Minibinder designs against a probable zinc-binding domain-containing protein from Lysobacter

The target is a probable zinc-binding domain-containing protein from Lysobacter.

Target sequence: MPKRKNKKPGAGPAAALNRSRWSQASRRSVACELAGDHYLDRPSTCRNCGDGFVFTAQQQREAYEVRKAYIWQQRVLCAPCWQQRVHLVGELKRIRSRWARERASVKRDPQALRQWRDVLAQLPRYGLREDRAQRAMVDRLWATAARIEV

Starting binder sequence: MSDDEDDEDGLPRFATDETIEYYAKLLRKRIEESENAEEARRLAKRFVEEVEEQEEARERRRRR

Here is the predicted structure of the unmutated complex.
């Protein structure tokens, strides 16, 4: 309810917290006992770029009470880095779709293979699991395609 | 492209280090303000147990 500049911690507007709307797992957590009556803004550091950002009280309520995310999860990327994560996932889907349809063409295309490798290498910075088998396959294909180019 | 966690479906139900630190701060404040030592010990024990469960879950994730 306070509208003044509430500084500590997570300075900024508050949002009412209704823990009965949390997921079952979240309600069983000790976080349920430790939480107060409101979400407060959480200052954070982006895991990818290091910039400061805020996981706002409203974003928390939406995440935990509507989408039922686990209460121990937190946003770890700022908005621009999150957008880049979404882009990389989209790029990977497009690349894999072409691979499924045009395998021979992709094998002969060192630029496409390099792009594929670069997308896979970036995924862990954005909290996505690396597919090690896919990475190894793409590395071998790229090495073969690069020799043929010469 | 969405916040529906398509790849975040692979985000397990376990803590991030940042979240552990956040709740540790809340626990410390509760302990410092508590007039009930038994309750403070119960909360601290429960917190430690839950963090250990999160660490075990993170280790099991590597086995996929």
């Amino acid at each position: 309810m306070p509208k003044r500049k509430n500084k500590k911690p997570g300075a900024g507007p508050a949002a009412a917290l209704n823990r009965s709307r949390w997921s079952q797992a979240s309600r069983r957590s000790v976080a349920c006992e430790l939480a107060g009556d409101h979400y407060l803004d959480r200052p954070s550091t982006c895991r990818n770029c290091g910039d400061g950002f805020v996981f706002t009280a409203q974003q928390q309520r939406e995440a935990y009470e509507v989408r039922k995310a686990y209460i121990w999860q937190q946003r770890v990327l700022c908005a621009p880095c999150w957008q880049q994560r979404v882009h990389l996932v989209g790029e990977l889907k497009r690349i894999r779709s072409r691979w499924a349809r045009e395998r021979a063409s992709v094998k002969r295309d060192p630029q496409a293979l390099r792009q594929w490798r670069d997308v896979l290498a970036q995924l862990p910075r954005y909290g996505l699991r690396e597919d090690r088998a896919q990475r190894a396959m793409v590395d071998r294909l790229w090495a073969t395609a690069a020799r043929i180019e010469v | 492209m969405s916040d529906d966690e398509d790849d975040e479906d692979g985000l397990p139900r376990f803590a991030t280090d940042e979240t552990i630190e956040y709740y540790a701060k809340l626990l410390r404040k509760r302990i410092e303000e508590s007039e009930n030592a038994e309750e403070a010990r119960r909360l601290a024990k429960r917190f430690v147990e839950e963090v250990e469960e999160q660490e075990e879950a993170r280790e099991r994730r590597r086995r996929r």

All structures here are modeled rather than measured, so every effect on binding is a prediction.

The first design applies Glu8Asp + Arg13Lys to the starting binder, which serves as the template. Both sit in the binder's N-terminal loop, where Glu8 grazes target Trp82 and Arg85, and Arg13 rests against target Tyr70. In this model, the pair leaves binding about the same, and the template stays. Asp8 has no lasting contact and Lys13 only brushes target Gln73, suggesting that the original contacts contribute little.

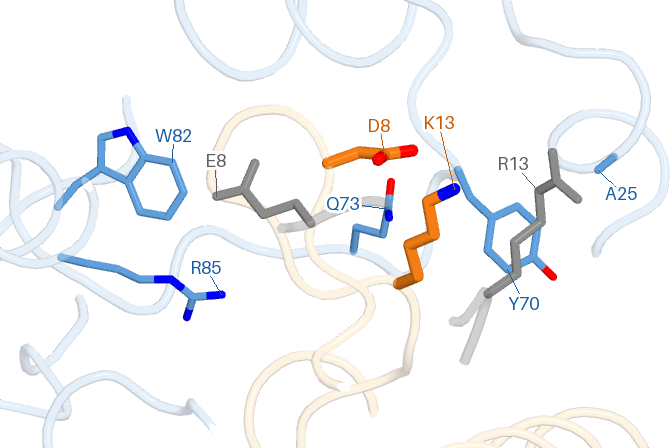
Glu8Asp + Arg13Lys near target Tyr70, Gln73, Trp82 and Arg85, with old side chains gray, new ones orange and target residues blue. In every panel, a dashed line is a polar contact in that particular model; the text follows the consensus of the predictions, so the two can differ.

Asp6Glu + Phe47Asp changes a loop residue with no regular partner and a helix 2 ring that lies against target Trp72. Relative to the template, the predicted interaction is far weaker, and the pair is dropped. The binder cannot be placed reliably, so its new contacts are unknown. Putting a charge where an aromatic ring meets tryptophan is the likelier cause, though neither mutation is tested alone.

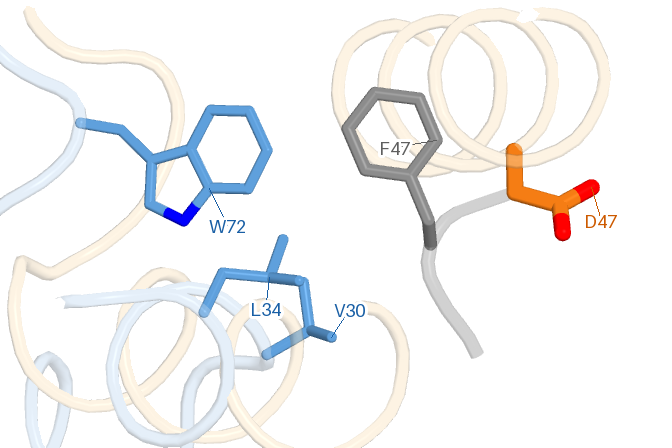
Phe47Asp, overlaid on the template's pose, with target Val30, Leu34 and Trp72.

In Phe14Ala + Arg46Lys, loop residue Phe14 starts out skimming target Trp72. Arg46, on helix 2, hydrogen-bonds to the target's Arg28 backbone, touches its Val30 and forms a salt bridge with its Glu33. The design is classed as affinity-enhancing in the model and becomes the template. Lys46 keeps those contacts and adds target Ser29, while Ala14 has no stable partner. Binder Leu11 and Arg30 gain packing against target Phe55 and Leu34, respectively, though other contacts lapse. Either a better-fitting lysine or a less crowded loop could be responsible.

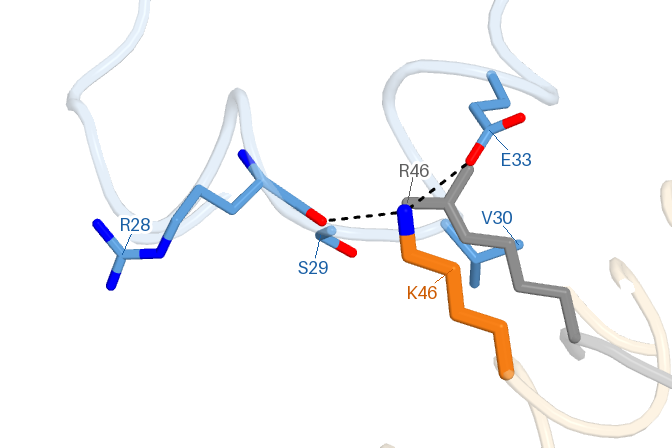
Arg46Lys with target Arg28, Ser29, Val30 and Glu33.

Asp9Met + Leu11Glu alters the loop where Asp9 forms a salt bridge with target Arg67 and Leu11 nestles against target Phe55, Gln73, Gln74 and Arg75. This sequence is predicted to bind about as tightly, and it is not adopted. Met9 only grazes target Trp82, while Glu11 retains target Gln74 and Arg75. Neither the salt bridge nor the full leucine contact seems essential.

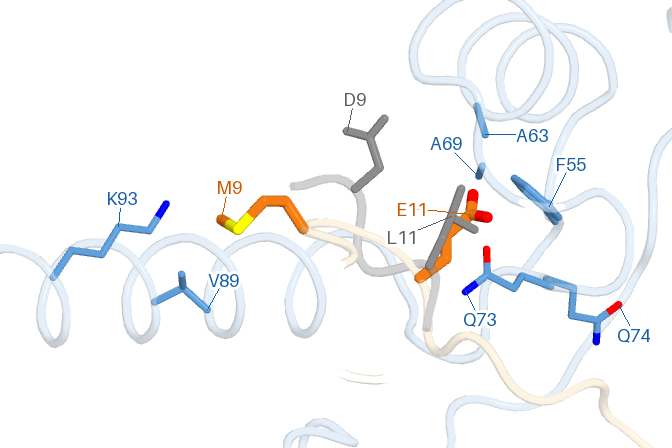
Asp9Met + Leu11Glu with target Phe55, Ala63, Ala69, Gln73 and Gln74.

Asp6Val + Tyr22His replaces the unengaged loop aspartate and a helix 1 tyrosine that leans on target Arg42. The modeled binder appears no better or worse at binding, so the template holds. Val6 now lies against target Trp82 and Arg85, while His22 hardly reaches target Arg42. A gain may offset a loss, or both contacts may be minor.

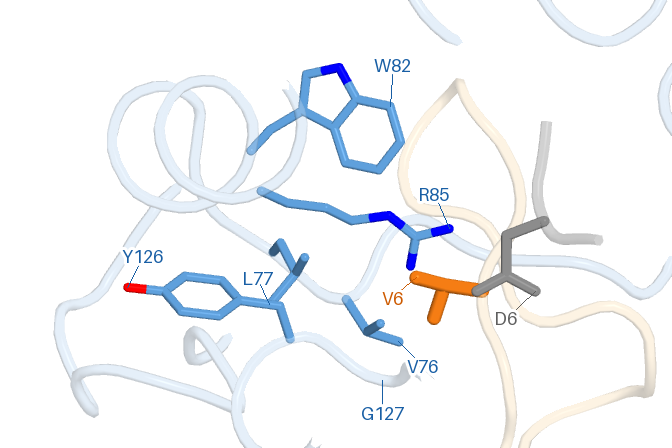
Asp6Val with target Val76, Leu77, Trp82 and Arg85.

Asp6Pro + Arg42Trp pairs the same loop position with binder Arg42, which forms a salt bridge from helix 2 to target Glu33. The computed interaction is weaker than the template's, and neither mutation is kept. Pro6 just brushes target Arg85. Trp42 contacts target Glu33, but the binder shifts and its Lys46 also loses its bridge to that glutamate. Lost charge pairing is a plausible cause, though proline may also constrain the loop.

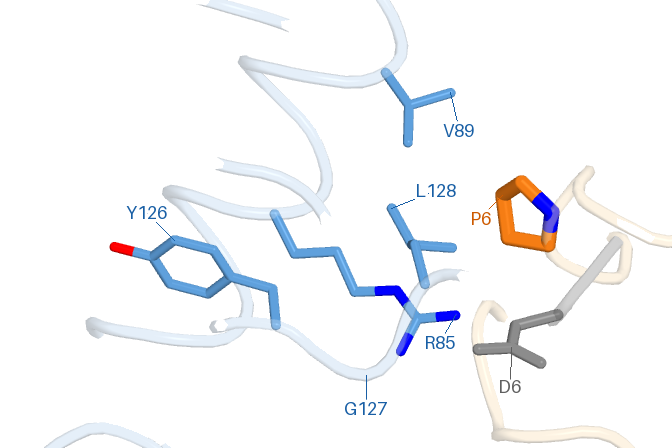
Asp6Pro with target Arg85, Val89, Tyr126, Gly127 and Leu128.

Asp6Lys + Arg42Lys puts lysine at both the free loop position and the one bridging to target Glu33. The prediction classes it as affinity-reducing, leaving the template in place. Neither lysine holds a contact, and binder Arg30 loses its packing with target Leu34. Positive charge alone seems insufficient at binder position 42, where arginine's longer reach and forked tip may be needed.

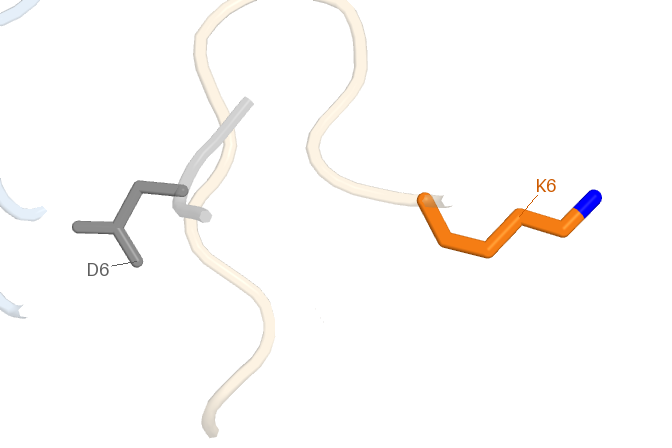
Asp6Lys, with the template overlaid on the new pose and no target residue near enough to draw.

Tyr23Gly + Glu33Gly falls in helix 1, where Tyr23 sits against target Ala31 and Trp72 and the binder's own Glu33 has no steady partner. The sequence is expected to bind far more loosely and is discarded. Gly23 scarcely reaches target Trp72, and binder Ala15, Ile20 and Glu50 stop packing against that ring too. The tyrosine probably supports the whole cluster, although two glycines may also destabilize the helix.

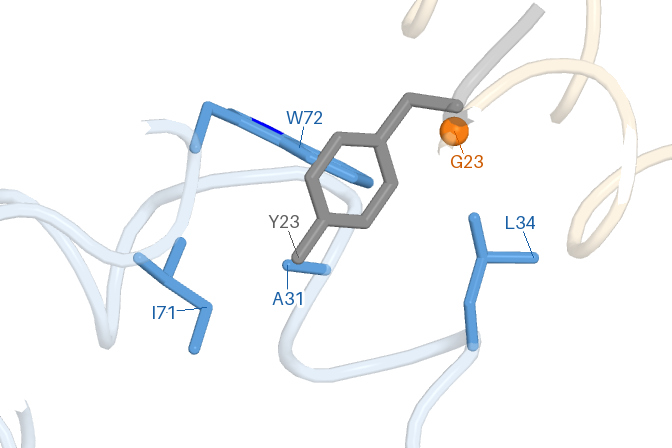
Tyr23Gly with target Ala31, Leu34, Ile71 and Trp72.

Pro12Ala + Tyr23Trp changes the same tyrosine and a loop proline that touches target Val76 and hydrogen-bonds through its backbone to target Gln73. In this model, the binder appears better at binding, and the design becomes the template. Trp23 spans target Ala31, Leu34, Ala35, Ile71 and Trp72, so the larger ring likely fills this hydrophobic patch more completely. Ala12 keeps the Gln73 bond and adds one to the target's Gln74 backbone, perhaps using the amide hydrogen that proline lacks. Both mutations may contribute.

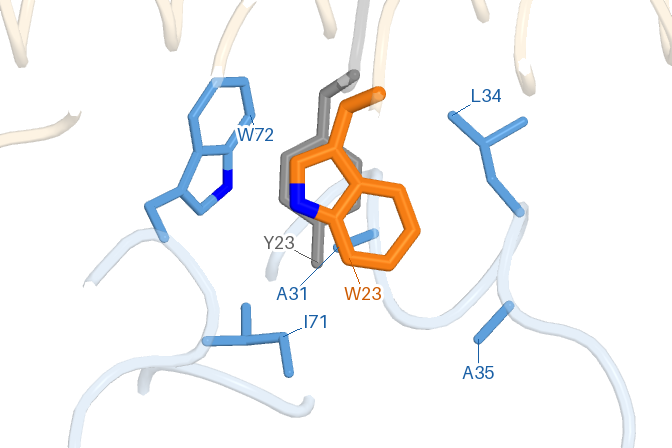
Tyr23Trp with target Ala31, Leu34, Ala35, Ile71 and Trp72.

Arg13Lys + Ile20Tyr involves light contacts in this template: loop Arg13 with target Gln73, and helix 1 Ile20 with target Trp72. The predicted interaction is weaker, and the pair is set aside. Lys13 behaves much as arginine does. Tyr20 presses against target Trp72, but binder Ala15 loses that ring and binder Glu18 loses hydrogen bonds to target Ser44 and Gln74. Since Arg13Lys also appears in a neutral design, crowding by tyrosine is the likelier explanation.

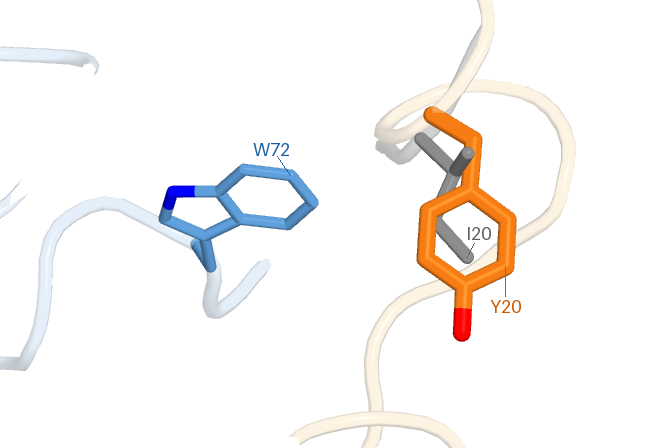
Ile20Tyr with target Trp72.

Lys25Glu + Arg61Ala changes a residue on each helix, neither in regular contact with the target. Its computed classification is affinity-neutral, and the template is unchanged. The replacements also stay clear of the target, which probably explains why the shift in charge matters little.

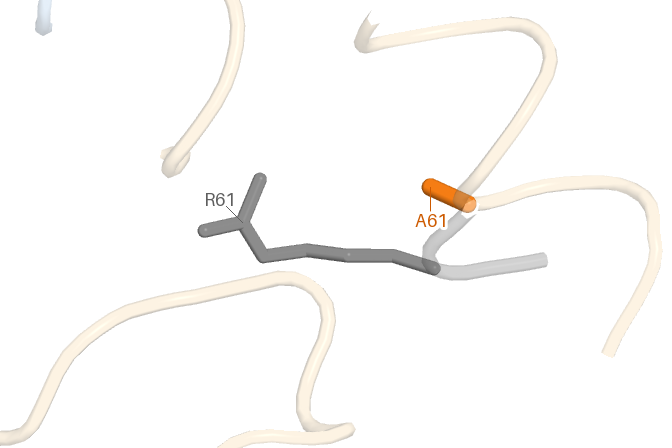
Arg61Ala, with no target residue close enough to show.

In Leu11Phe + Glu18Arg, Leu11 starts against target Phe55 and Gln73 through Arg75, while helix 1 Glu18 hydrogen-bonds to target Ser44, Gln74 and the Thr45 backbone. The sequence is predicted to bind more loosely and is not retained. Phe11 adds target Ala63, Tyr64 and Ala69, but Arg18 bonds only to the target's Pro43 backbone, and binder Asp7, Ala12 and Thr19 lose bonds to target Gln73 or Gln74. The extra packing apparently cannot make up for the disturbed polar network.

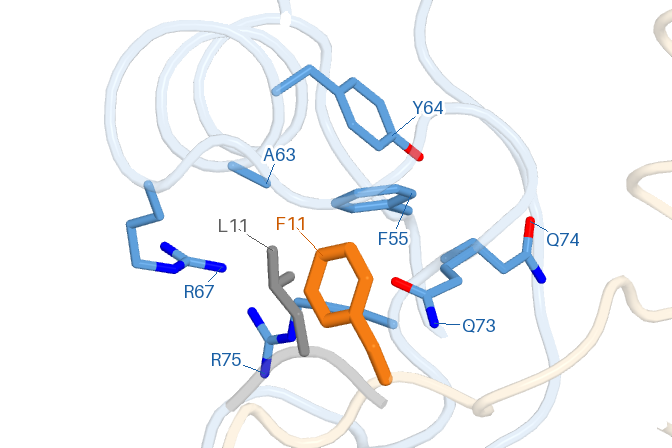
Leu11Phe with target Phe55, Ala63, Tyr64, Gln73, Gln74 and Arg75.

Glu8Arg + Arg30Met replaces the loop glutamate that skims target Trp82 and Arg85, and a helix 1 arginine that bonds to the target's Glu33 backbone and touches its Leu34. Relative to the template, the modeled interaction is weaker, so both are dropped. The Arg8 backbone bonds to target Trp82, while binder Asp7 loses target Gln73. Met30 preserves the packing, but its side chain cannot donate a hydrogen bond, which may account for part of the decline.

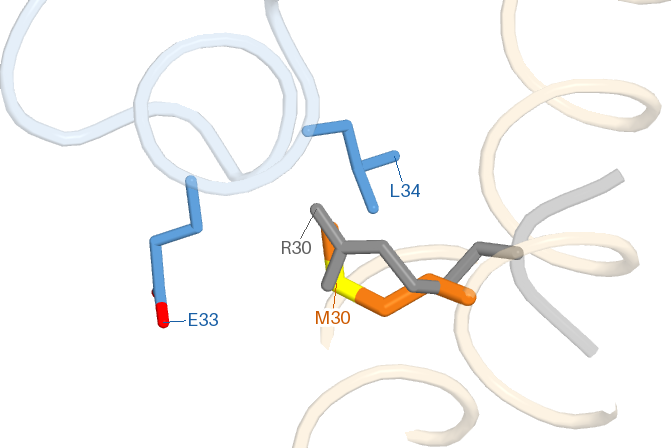
Arg30Met with target Glu33 and Leu34.

Leu11Ser + Leu26Tyr changes the loop leucine beside target Phe55 and Gln73 through Arg75, plus a helix 1 leucine that grazes target Leu34. The model classes it as affinity-reducing, and the template stands. Tyr26 settles against target Leu34, while Ser11 retains only a faint touch on target Gln74. Lost loop packing could be the reason, since the previously tolerated glutamate keeps more of it, but the tyrosine cannot be excluded.

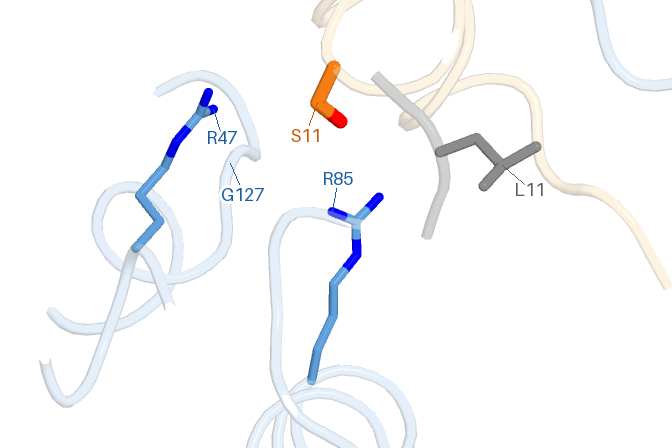
Leu11Ser, with the template overlaid on the new pose, and target Arg47, Arg85 and Gly127.

Asp3Gly + Asp9Asn removes two loop charges, Asp3 lying against target Arg129 and Asp9 forming a salt bridge with target Arg67. The sequence is expected to bind more tightly and becomes the template. Gly3 hardly meets target Arg129, and Asn9 stays against target Arg67 without the bridge. These local contacts do not explain the gain.

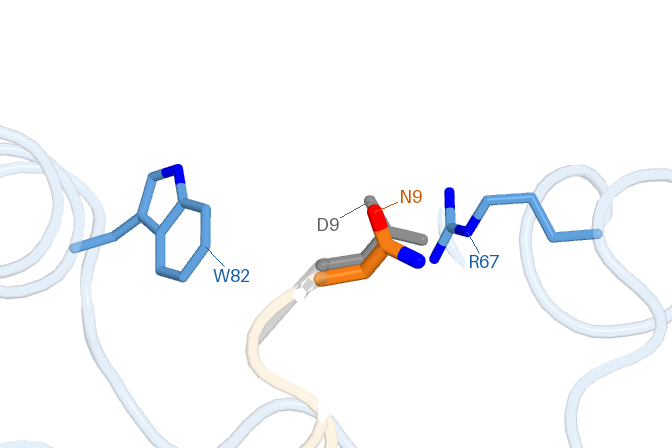
Asp9Asn with target Arg67 and Trp82.

Phe47Leu + Glu50Asp trims two helix 2 residues that contact target Val30 and Trp72. Glu50 also hydrogen-bonds to target Ser29, Trp72 and the Val30 backbone. In this model, the binder appears worse at binding, and the pair is rejected. Leu47 keeps the same partners, while Asp50 retains the backbone bond but loses those to target Ser29 and Trp72. Aspartate is probably too short to serve them all, and the loss of the ring may also matter.

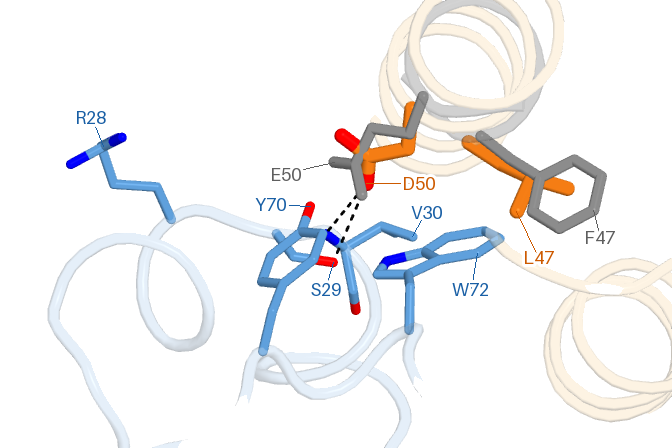
Phe47Leu + Glu50Asp with target Ser29, Val30, Tyr70 and Trp72.

Ala15Met + Glu50Phe changes that same hydrogen-bonding glutamate and a loop alanine tucked against target Trp72. The predicted interaction is far weaker than the template's, and neither is carried forward. Both new side chains contact target Trp72, and Phe50 still meets target Ser29 and Val30, but the glutamate's hydrogen bonds are gone. Packing seems a poor substitute for them, and bulk at position 15 may add to the cost.

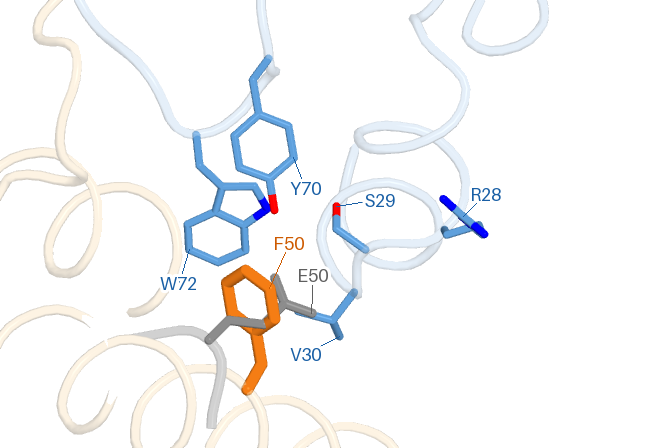
Glu50Phe with target Ser29, Val30, Tyr70 and Trp72.

Glu5Arg + Ala15Leu again replaces the alanine beside target Trp72, along with a loop glutamate that bridges to target Arg47 and pairs backbones with target Gly127. The prediction is strongly affinity-reducing, so the template remains. Leu15 still meets the tryptophan, but Arg5 has no stable contact, binder Asp4 loses its hold on target Leu128 and Arg129, and binder Asp6 loses its bridge to target Arg47. Charge reversal likely dislodges this acidic stretch from a basic surface, though the larger leucine may share the blame.

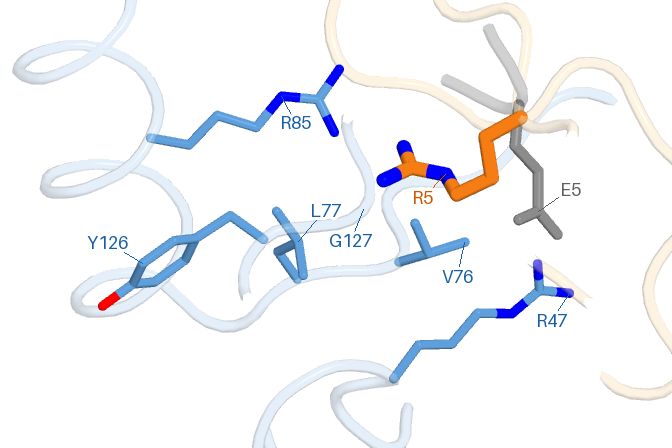
Glu5Arg with target Arg47, Arg85, Tyr126 and Gly127.

Glu8Ile + Ile20Phe changes the loop residue brushing target Trp82 and Arg85 and the helix 1 isoleucine now resting on target Trp72. The sequence is predicted to bind far more loosely and is not kept. Ile8 has no lasting contact, and Phe20 stays on the tryptophan. The loop gains backbone bonds to target Arg75 and Val76 but loses contacts with target Gly127 through Arg129. As with tyrosine, an aromatic at position 20 may crowd the site, but its effect is not isolated.

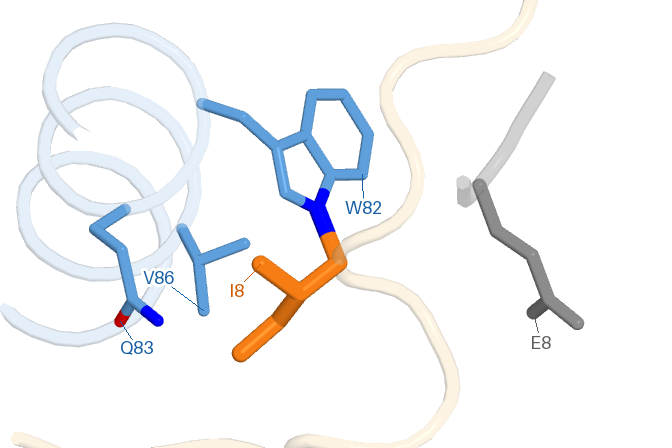
Glu8Ile, with the template overlaid on the new pose, and target Trp82, Gln83 and Val86.

The best design overall carries Asp3Gly + Asp9Asn + Pro12Ala + Phe14Ala + Tyr23Trp + Arg46Lys. It is predicted to bind far better than the starting binder, with a confidently modeled interface.

Final binder sequence: MSGDEDDENGLARAATDETIEYWAKLLRKRIEESENAEEARRLAKKFVEEVEEQEEARERRRRR

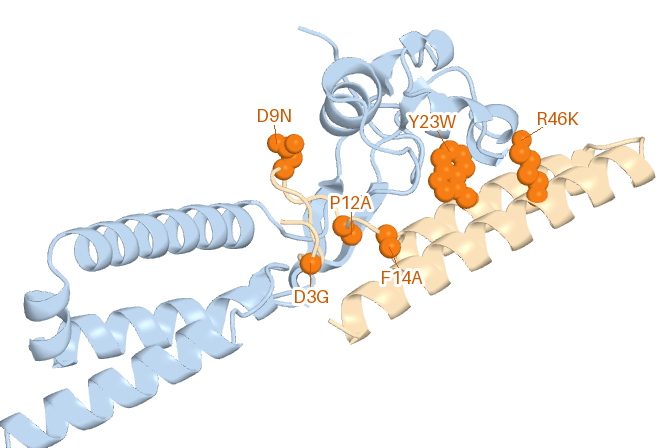
The final complex, with the target pale blue, the binder pale orange and side chains that differ from the start as orange spheres.

The predictions favor a closely fitted hydrophobic cluster around target Trp72, with tryptophan at binder position 23, phenylalanine at 47, a small alanine at 15 and isoleucine at 20. Around it they favor polar side chains of suitable reach: binder Glu50 for target Ser29, Val30 and Trp72, binder Glu18 for target Ser44, Thr45 and Gln74, and binder Arg30, Arg42 and Lys46 for the backbone and charge of target Glu33. In the loop, they favor acidic residues at positions 4 to 6 near target Arg47 and Arg129, a side chain large enough to pack at 11, and a backbone at 12 that can bond to target Gln73 and Gln74.

Because the mutations come in pairs, these preferences are inferences. Binder positions 25 and 61 look tolerant of change, and the salt bridge at 9 appears dispensable. The predictions argue against aromatics at 20, larger residues at 15, glycine at 23, aspartate at 47, positive charge at 5 or 18, and giving up hydrogen bonds or salt bridges at 30, 42 and 50 for shorter or more hydrophobic side chains.